Side-chain swaps in a minibinder against Cmr5

The binder covers a mostly helical patch on Cmr5, a protein of the CRISPR type III-B/RAMP module. Aromatic and aliphatic side chains from helices near both ends of the target chain form this surface, along with charged residues and a C-terminal loop. Nothing here has been tested in an assay: the structures and all effects on binding are model predictions.

Target sequence: MIYRNLDHDRALYAYKCVEKIEGGGDETEKKKYRSAVLASGALIHKSGLMQTLAFYLSKKDKEYYKQLAGHILHWDYVYGGAELPLNTYHKLLNLSDEEVMYRTQEAKALILWLKRFAEAMLEKGEE

Starting binder, 65 residues: RFFDDEEAEKEFIQELAALIIDMAANGEKNPDFRGLLKLLLKLIEDNEDDEFAKRVMERIKARLQ

Computed backbone of the complex, before any changes:
Amino acid sequence: MIYRNLDHDRALYAYKCVEKIEGGGDETEKKKYRSAVLASGALIHKSGLMQTLAFYLSKKDKEYYKQLAGHILHWDYVYGGAELPLNTYHKLLNLSDEEVMYRTQEAKALILWLKRFAEAMLEKGEE
Amino acid sequence: RFFDDEEAEKEFIQELAALIIDMAANGEKNPDFRGLLKLLLKLIEDNEDDEFAKRVMERIKARLQ
């Protein structure tokens, strides 16, 4: 793993994530993804990263939660692309407190960029 | 593009410009860099504040030389 400028990499990855959402054909799902991203920082602050991801993945019928969980998980775990978010989550359950704290800070930094790109590129749902 | 207010949108435009300038200065070759630049230029073009848009564009031109 090579990070020349980690914040540049977070921004590029976040843009790619939101671009894929924007390219989807279901506007309601895009609006729901946008709302979920905007709420994710507060939820992680209140409940912690791993509990927040478990919540998202427990909602099997809410694709936007699965997508957001995957975007966060796949940033924290570099791989060739196709692994299911739940599989990645299970691999992370044995992390030490220090590793969880590091990944939580990384998730918060990523979510800042996801939020900004979602606001710039995705339509707002109902308030 | 549905920012909550004009100041939030301007803040993002400025931070995106700074990011793109830093990426260009570091020789960024990622294909998504062009998508980011297109997004930034579109946001600048669509901004209602002509003086702000001019300042940001001048900053980009000065730093990408």

The binder's N-terminal loop lies along target Glu119 to Lys124. Its helix 1 crosses target His8, Trp113, Arg116 and Phe117, and its helix 2 meets target Tyr15, Phe117 and Met121. All swaps are in the binder, and each mutant is made from and compared with the baseline, the best design so far.

F12I/L39H underperforms the starting design in silico by a wide margin. Binder Phe12 normally rests against target Trp113, Arg116, Phe117 and Ala120, and binder Leu39 against target Phe117 and Met121. The mutant has no reliable pose. Shrinking one hydrophobic side chain and making the other polar could both contribute.

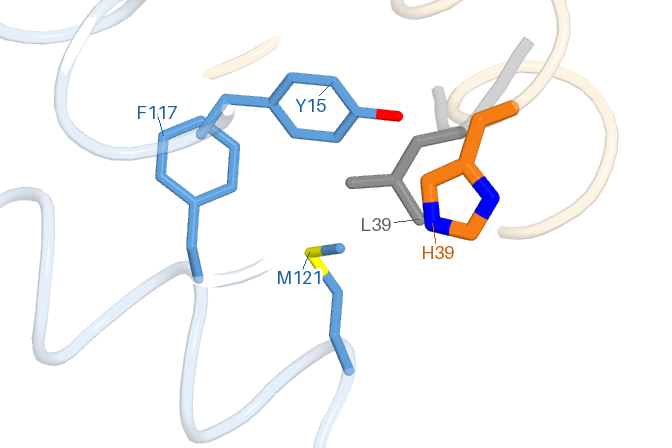
L39H overlaid on the baseline pose, with the old side chain gray, the new one orange, and target Tyr15, Phe117 and Met121 blue. The close-ups each come from a single predicted structure, whose polar contacts are dashed; the text counts only contacts that most of the models share.

R1S gives a predicted gain and becomes the baseline. The arginine only grazes target Glu119 and Ala120, whereas serine settles against Ala120. Hydrogen bonds appear between the backbones of binder Phe3 and target Glu119, and between binder Asp22 and target His8. A small first residue may let the loop lie closer.

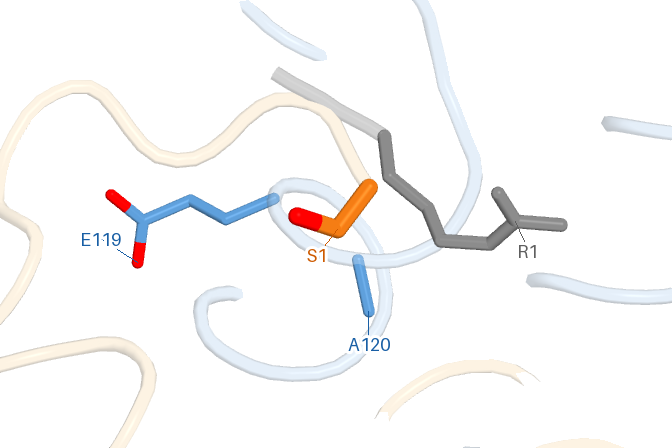
R1S beside target Glu119 and Ala120.

With S1Y/E15Q there is a predicted loss. Tyrosine gives up serine's packing on target Ala120, and the backbone bond from binder Phe3 disappears. Neutral glutamine also cannot keep the salt bridge from binder Glu15 to target Arg116, so either swap could be responsible.

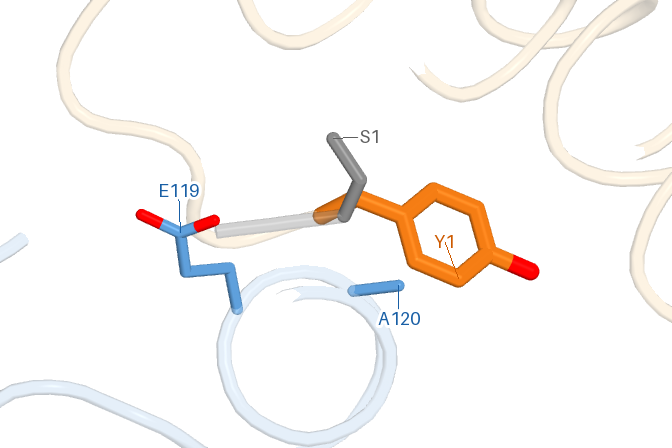
S1Y beside target Glu119 and Ala120.

F3Y/D32M/L36A/L39Y brings a large predicted loss, and the binder cannot be placed with confidence. In the baseline, binder Leu36 and Leu39 cover target Tyr15 and Phe117. Trimming one leucine and enlarging the other may spoil that fit, though the other swaps also alter interface residues.

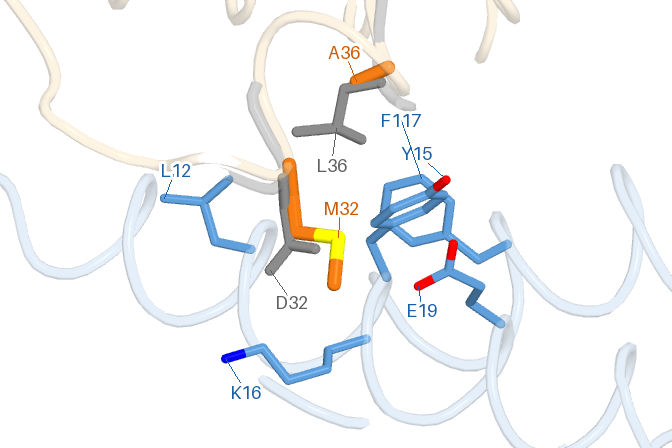
D32M and L36A overlaid on the baseline pose, with target Leu12, Tyr15, Lys16, Glu19 and Phe117.

L19D/L39I underperforms heavily in silico, leaving no dependable pose. Binder Leu19 leans on target His8, and aspartate would put a charge where a nonpolar side chain sits. Isoleucine stays hydrophobic but branches nearer the backbone, which may fit target Tyr15, Phe117 and Met121 less well.

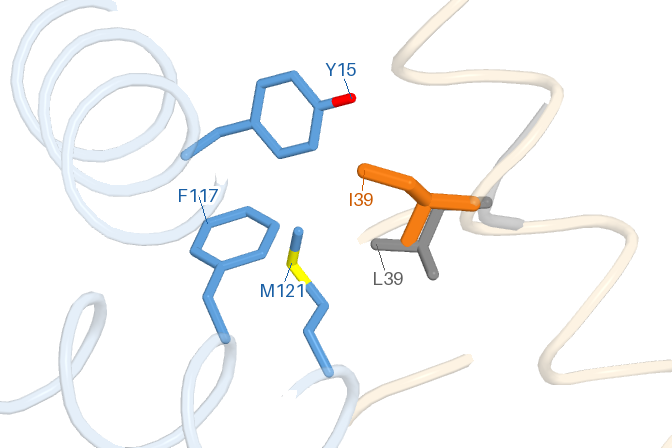
L39I overlaid on the baseline pose, with target Tyr15, Phe117 and Met121.

F12L alone yields a predicted loss. Leucine still reaches target Trp113 and Arg116 but no longer Phe117 or Ala120. Binder Phe3 also loses its backbone bond, and new polar contacts from binder Glu28 and Gly35 do not compensate. The broad phenyl ring apparently spans a site that leucine only partly fills.

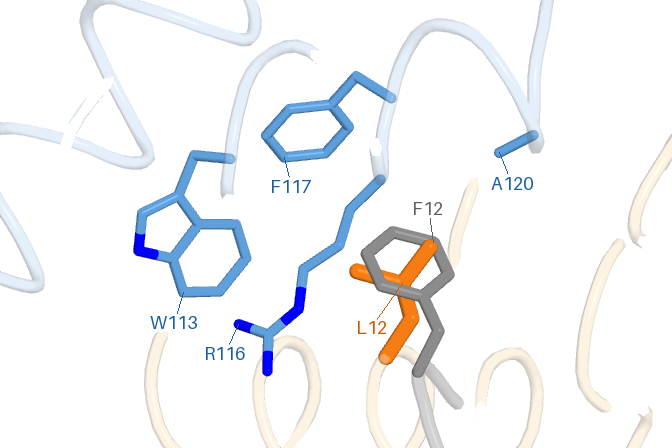
F12L among target Trp113, Arg116, Phe117 and Ala120.

For F3D/L36F the predicted loss is large. Binder Asp3 forms a salt bridge with target Lys124 but gives up packing on target Glu119 and Ala120, and the loop's backbone bonds to target Arg34 and Glu119 vanish. Binder Phe36 touches the same residues as the leucine, so the disturbed loop is the likelier cause, although neither swap is isolated.

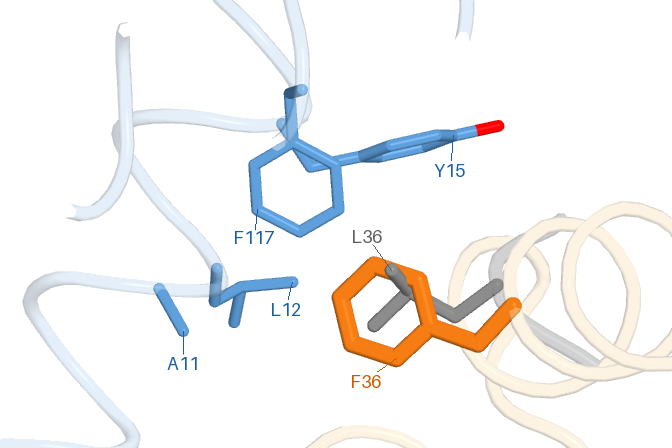
L36F with target Ala11, Leu12, Tyr15 and Phe117.

E28K/L43A strongly underperforms in silico. Binder Glu28 and Leu43 only brush target Leu12 and Ala120, respectively, and their replacements make no lasting contact. Yet the binder shifts, and its Ser1 packing and Phe2 backbone bonds are lost. Contacts at the swapped positions do not explain this; an effect on the binder's own fold is possible.

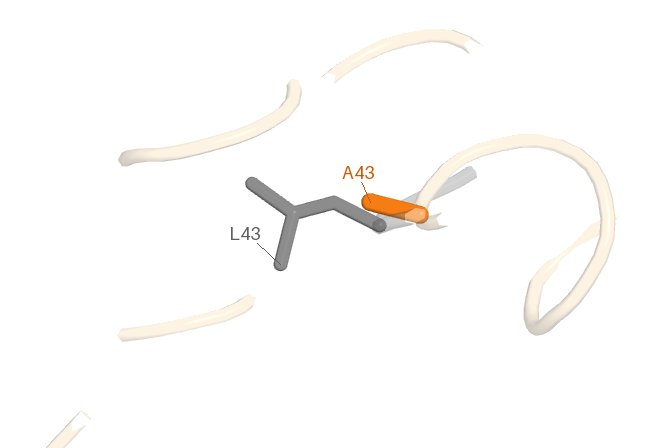
L43A with the old binder overlaid on the new pose and no target residue near enough to draw.

F12V/L36F produces a large predicted loss, with no trustworthy placement. Valine is shorter than the leucine already tried at binder position 12 and probably covers even less of the site around target Phe117. The added bulk at binder position 36 may also matter.

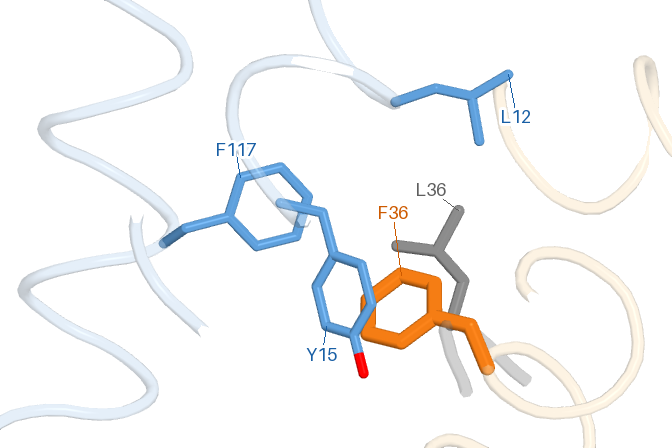
L36F overlaid on the baseline pose, with target Leu12, Tyr15 and Phe117.

In silico, S1M/F2H/F3H/E15W underperforms severely, and its pose is uncertain. Binder Phe2 and Phe3 normally lie along target Glu119 to Glu123, where smaller, more polar histidines may pack poorly. The mutant also discards the small first residue and the acid that pairs with target Arg116.

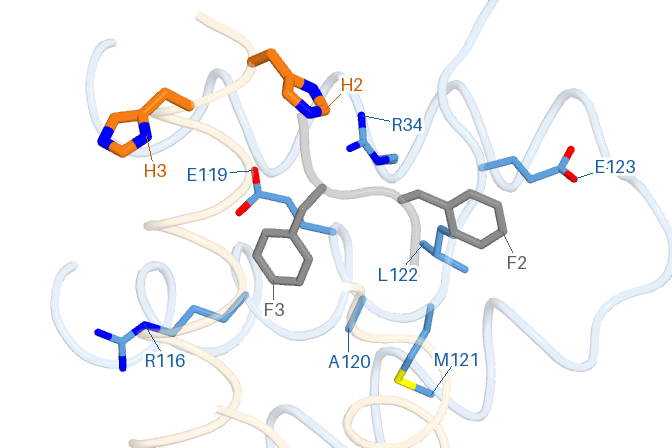
F2H and F3H overlaid on the baseline pose, with target Arg34, Arg116 and Glu119 to Glu123.

D4E/F12Y results in a large predicted loss and no reliable pose. Glutamate retains the charge with which binder Asp4 pairs with target Lys124. Suspicion therefore falls more on tyrosine, whose hydroxyl may lack room or a partner among target Trp113, Phe117 and Ala120.

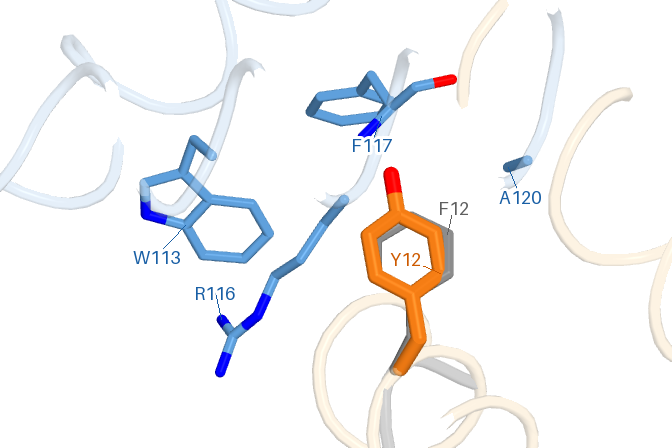
F12Y overlaid on the baseline pose, with target Trp113, Arg116, Phe117 and Ala120.

A8E/M23I outperforms the baseline in silico, and both swaps join R1S. Their own contacts do not explain why: binder Glu8 brings a like charge near target Glu119, where alanine made no steady contact, and binder Ile23 only skims target Leu12, whereas methionine lay against target His8 and Leu12. The benefit may be indirect. Binder Glu11 gains a salt bridge to target Arg116, and binder Glu15 and Leu19 gain packing on target Trp113 and Leu12, respectively, although binder Phe3 loses its backbone bond.

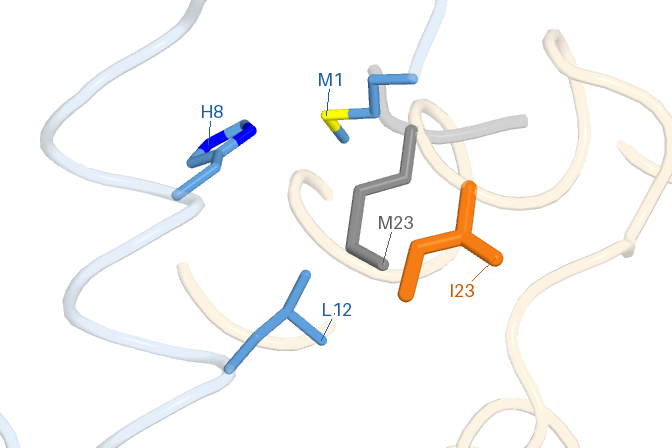
M23I with target Met1, His8 and Leu12.

F12W/E15D/D32Y/L36F shows a large predicted loss against the new baseline and cannot be confidently placed. Larger rings at binder positions 12 and 36 could crowd target Phe117, while tyrosine removes the salt bridge between binder Asp32 and target Lys16.

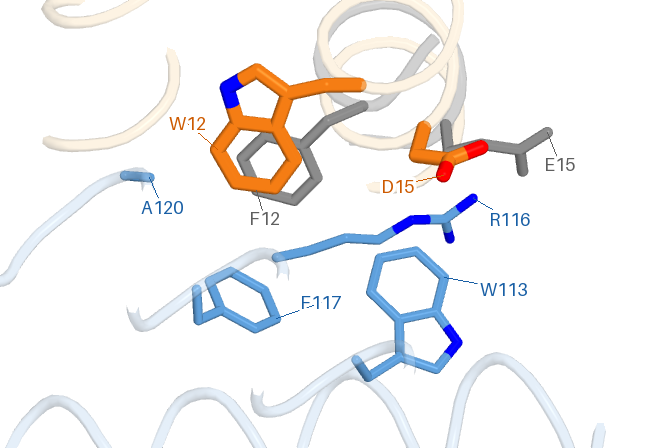
F12W and E15D overlaid on the baseline pose, with target Trp113, Arg116, Phe117 and Ala120.

S1L/D22L/G35H/L36F underperforms greatly in silico, again without a dependable pose. A leucine side chain cannot reproduce the hydrogen bond from binder Asp22 to target His8. The other swaps add bulk near target Ala120 and Tyr15, and their effects cannot be separated.

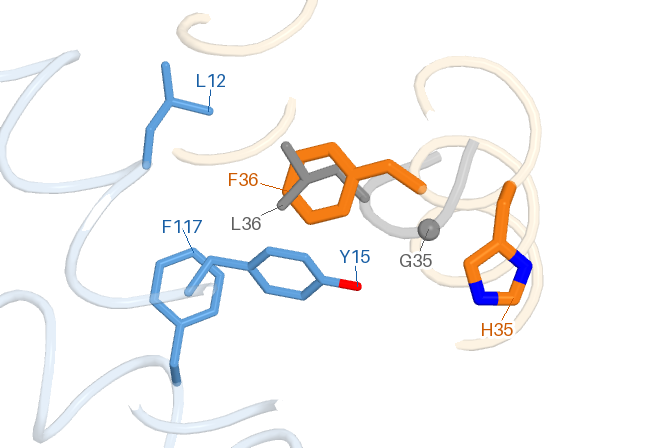
L36F and G35H overlaid on the baseline pose, with target Leu12, Tyr15 and Phe117.

G35A roughly matches the baseline in silico and is not kept. Glycine and alanine both make only glancing contact with target Tyr15. The extra methyl seems tolerated, although binder Asp32 stops packing against target Lys16.

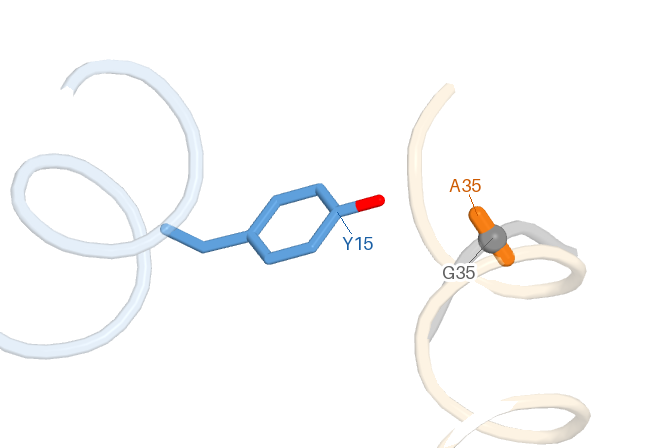
G35A beside target Tyr15.

E8D/A18R/D22L/L36F leads to a large predicted loss, with the pose unresolved. Binder position 22 again loses its hydrogen-bonding group, and a long, charged arginine replaces an alanine that just reaches target His8. Every mutant carrying L36F fares poorly, but always in company with other swaps.

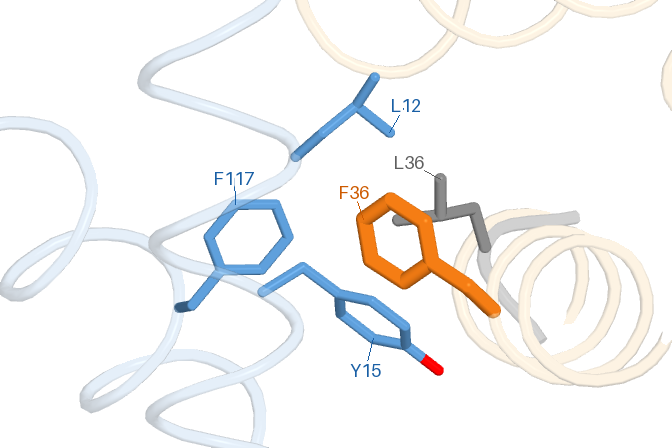
L36F overlaid on the baseline pose, near target Leu12, Tyr15 and Phe117.

Q14I/D22S underperforms in silico. Binder position 14 has no stable target contact before or after. Serine keeps the hydrogen bond to target His8 but not aspartate's packing against it, and binder Glu11 loses its salt bridge to target Arg116. These changes may outweigh the contacts regained by binder Phe3 and Asp4.

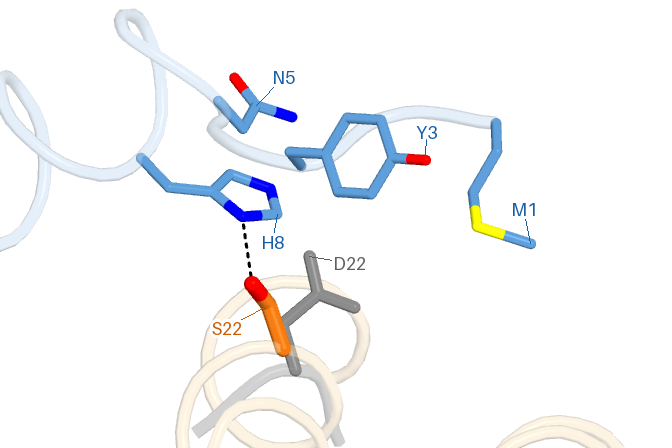
D22S with target Met1, Tyr3, Asn5 and His8.

D4E/E15D/P31E/R63E gives a predicted gain, and all its swaps are kept. The longer binder Glu4 retains the salt bridge to target Lys124 and adds packing against it. Binder position 15 trades contact with target Trp113 for packing and a salt bridge on target Arg116, replacing the bridge from binder Glu11. Binder Asp32 also no longer sits near the like charge of target Glu19. Binder positions 31 and 63 make no steady target contact, and no single swap can be credited. D4E and E15D being acceptable here suggests that their earlier companions, including F12Y and F12W, drove those losses.

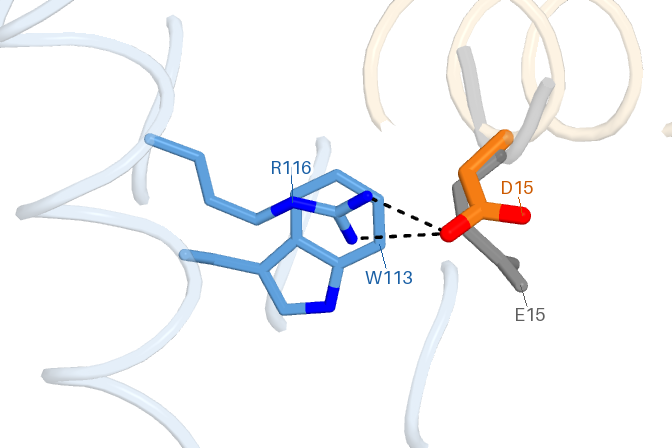
E15D with target Trp113 and Arg116.

The best design overall carries R1S/D4E/A8E/E15D/M23I/P31E/R63E. It far outperforms the start in silico, and its interface is modelled with confidence.

Final binder: SFFEDEEEEKEFIQDLAALIIDIAANGEKNEDFRGLLKLLLKLIEDNEDDEFAKRVMERIKAELQ

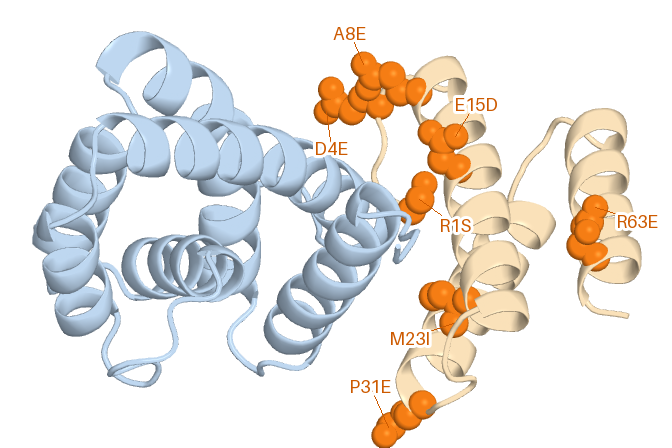
The final complex, with the target pale blue, the binder pale orange, and side chains that differ from the start as orange spheres.

Against this surface of Cmr5, the predictions favor a closely fitted hydrophobic center. The clearest preference is phenylalanine at binder position 12, spanning target Trp113, Arg116, Phe117 and Ala120. Around it, the best design keeps leucines at 16, 36 and 39 on target Phe117 and its neighbors, and at 19 on target His8. In the binder's loop, a small Ser1 followed by Phe2 and Phe3 is favored, with backbone hydrogen bonds to target Glu119 and Arg34.

At the rim, the predictions favor acidic side chains at binder positions 4, 15, 22 and 32, facing target Lys124, Arg116, His8 and Lys16, respectively. They argue against resizing binder Phe12 or placing bulk at position 1. Less certainly, because the evidence comes from combined swaps, they also discourage replacing the loop's phenylalanines with polar residues, reshaping the interface leucines, or assuming that marginal contacts such as binder Glu28 and Leu43 are free to change.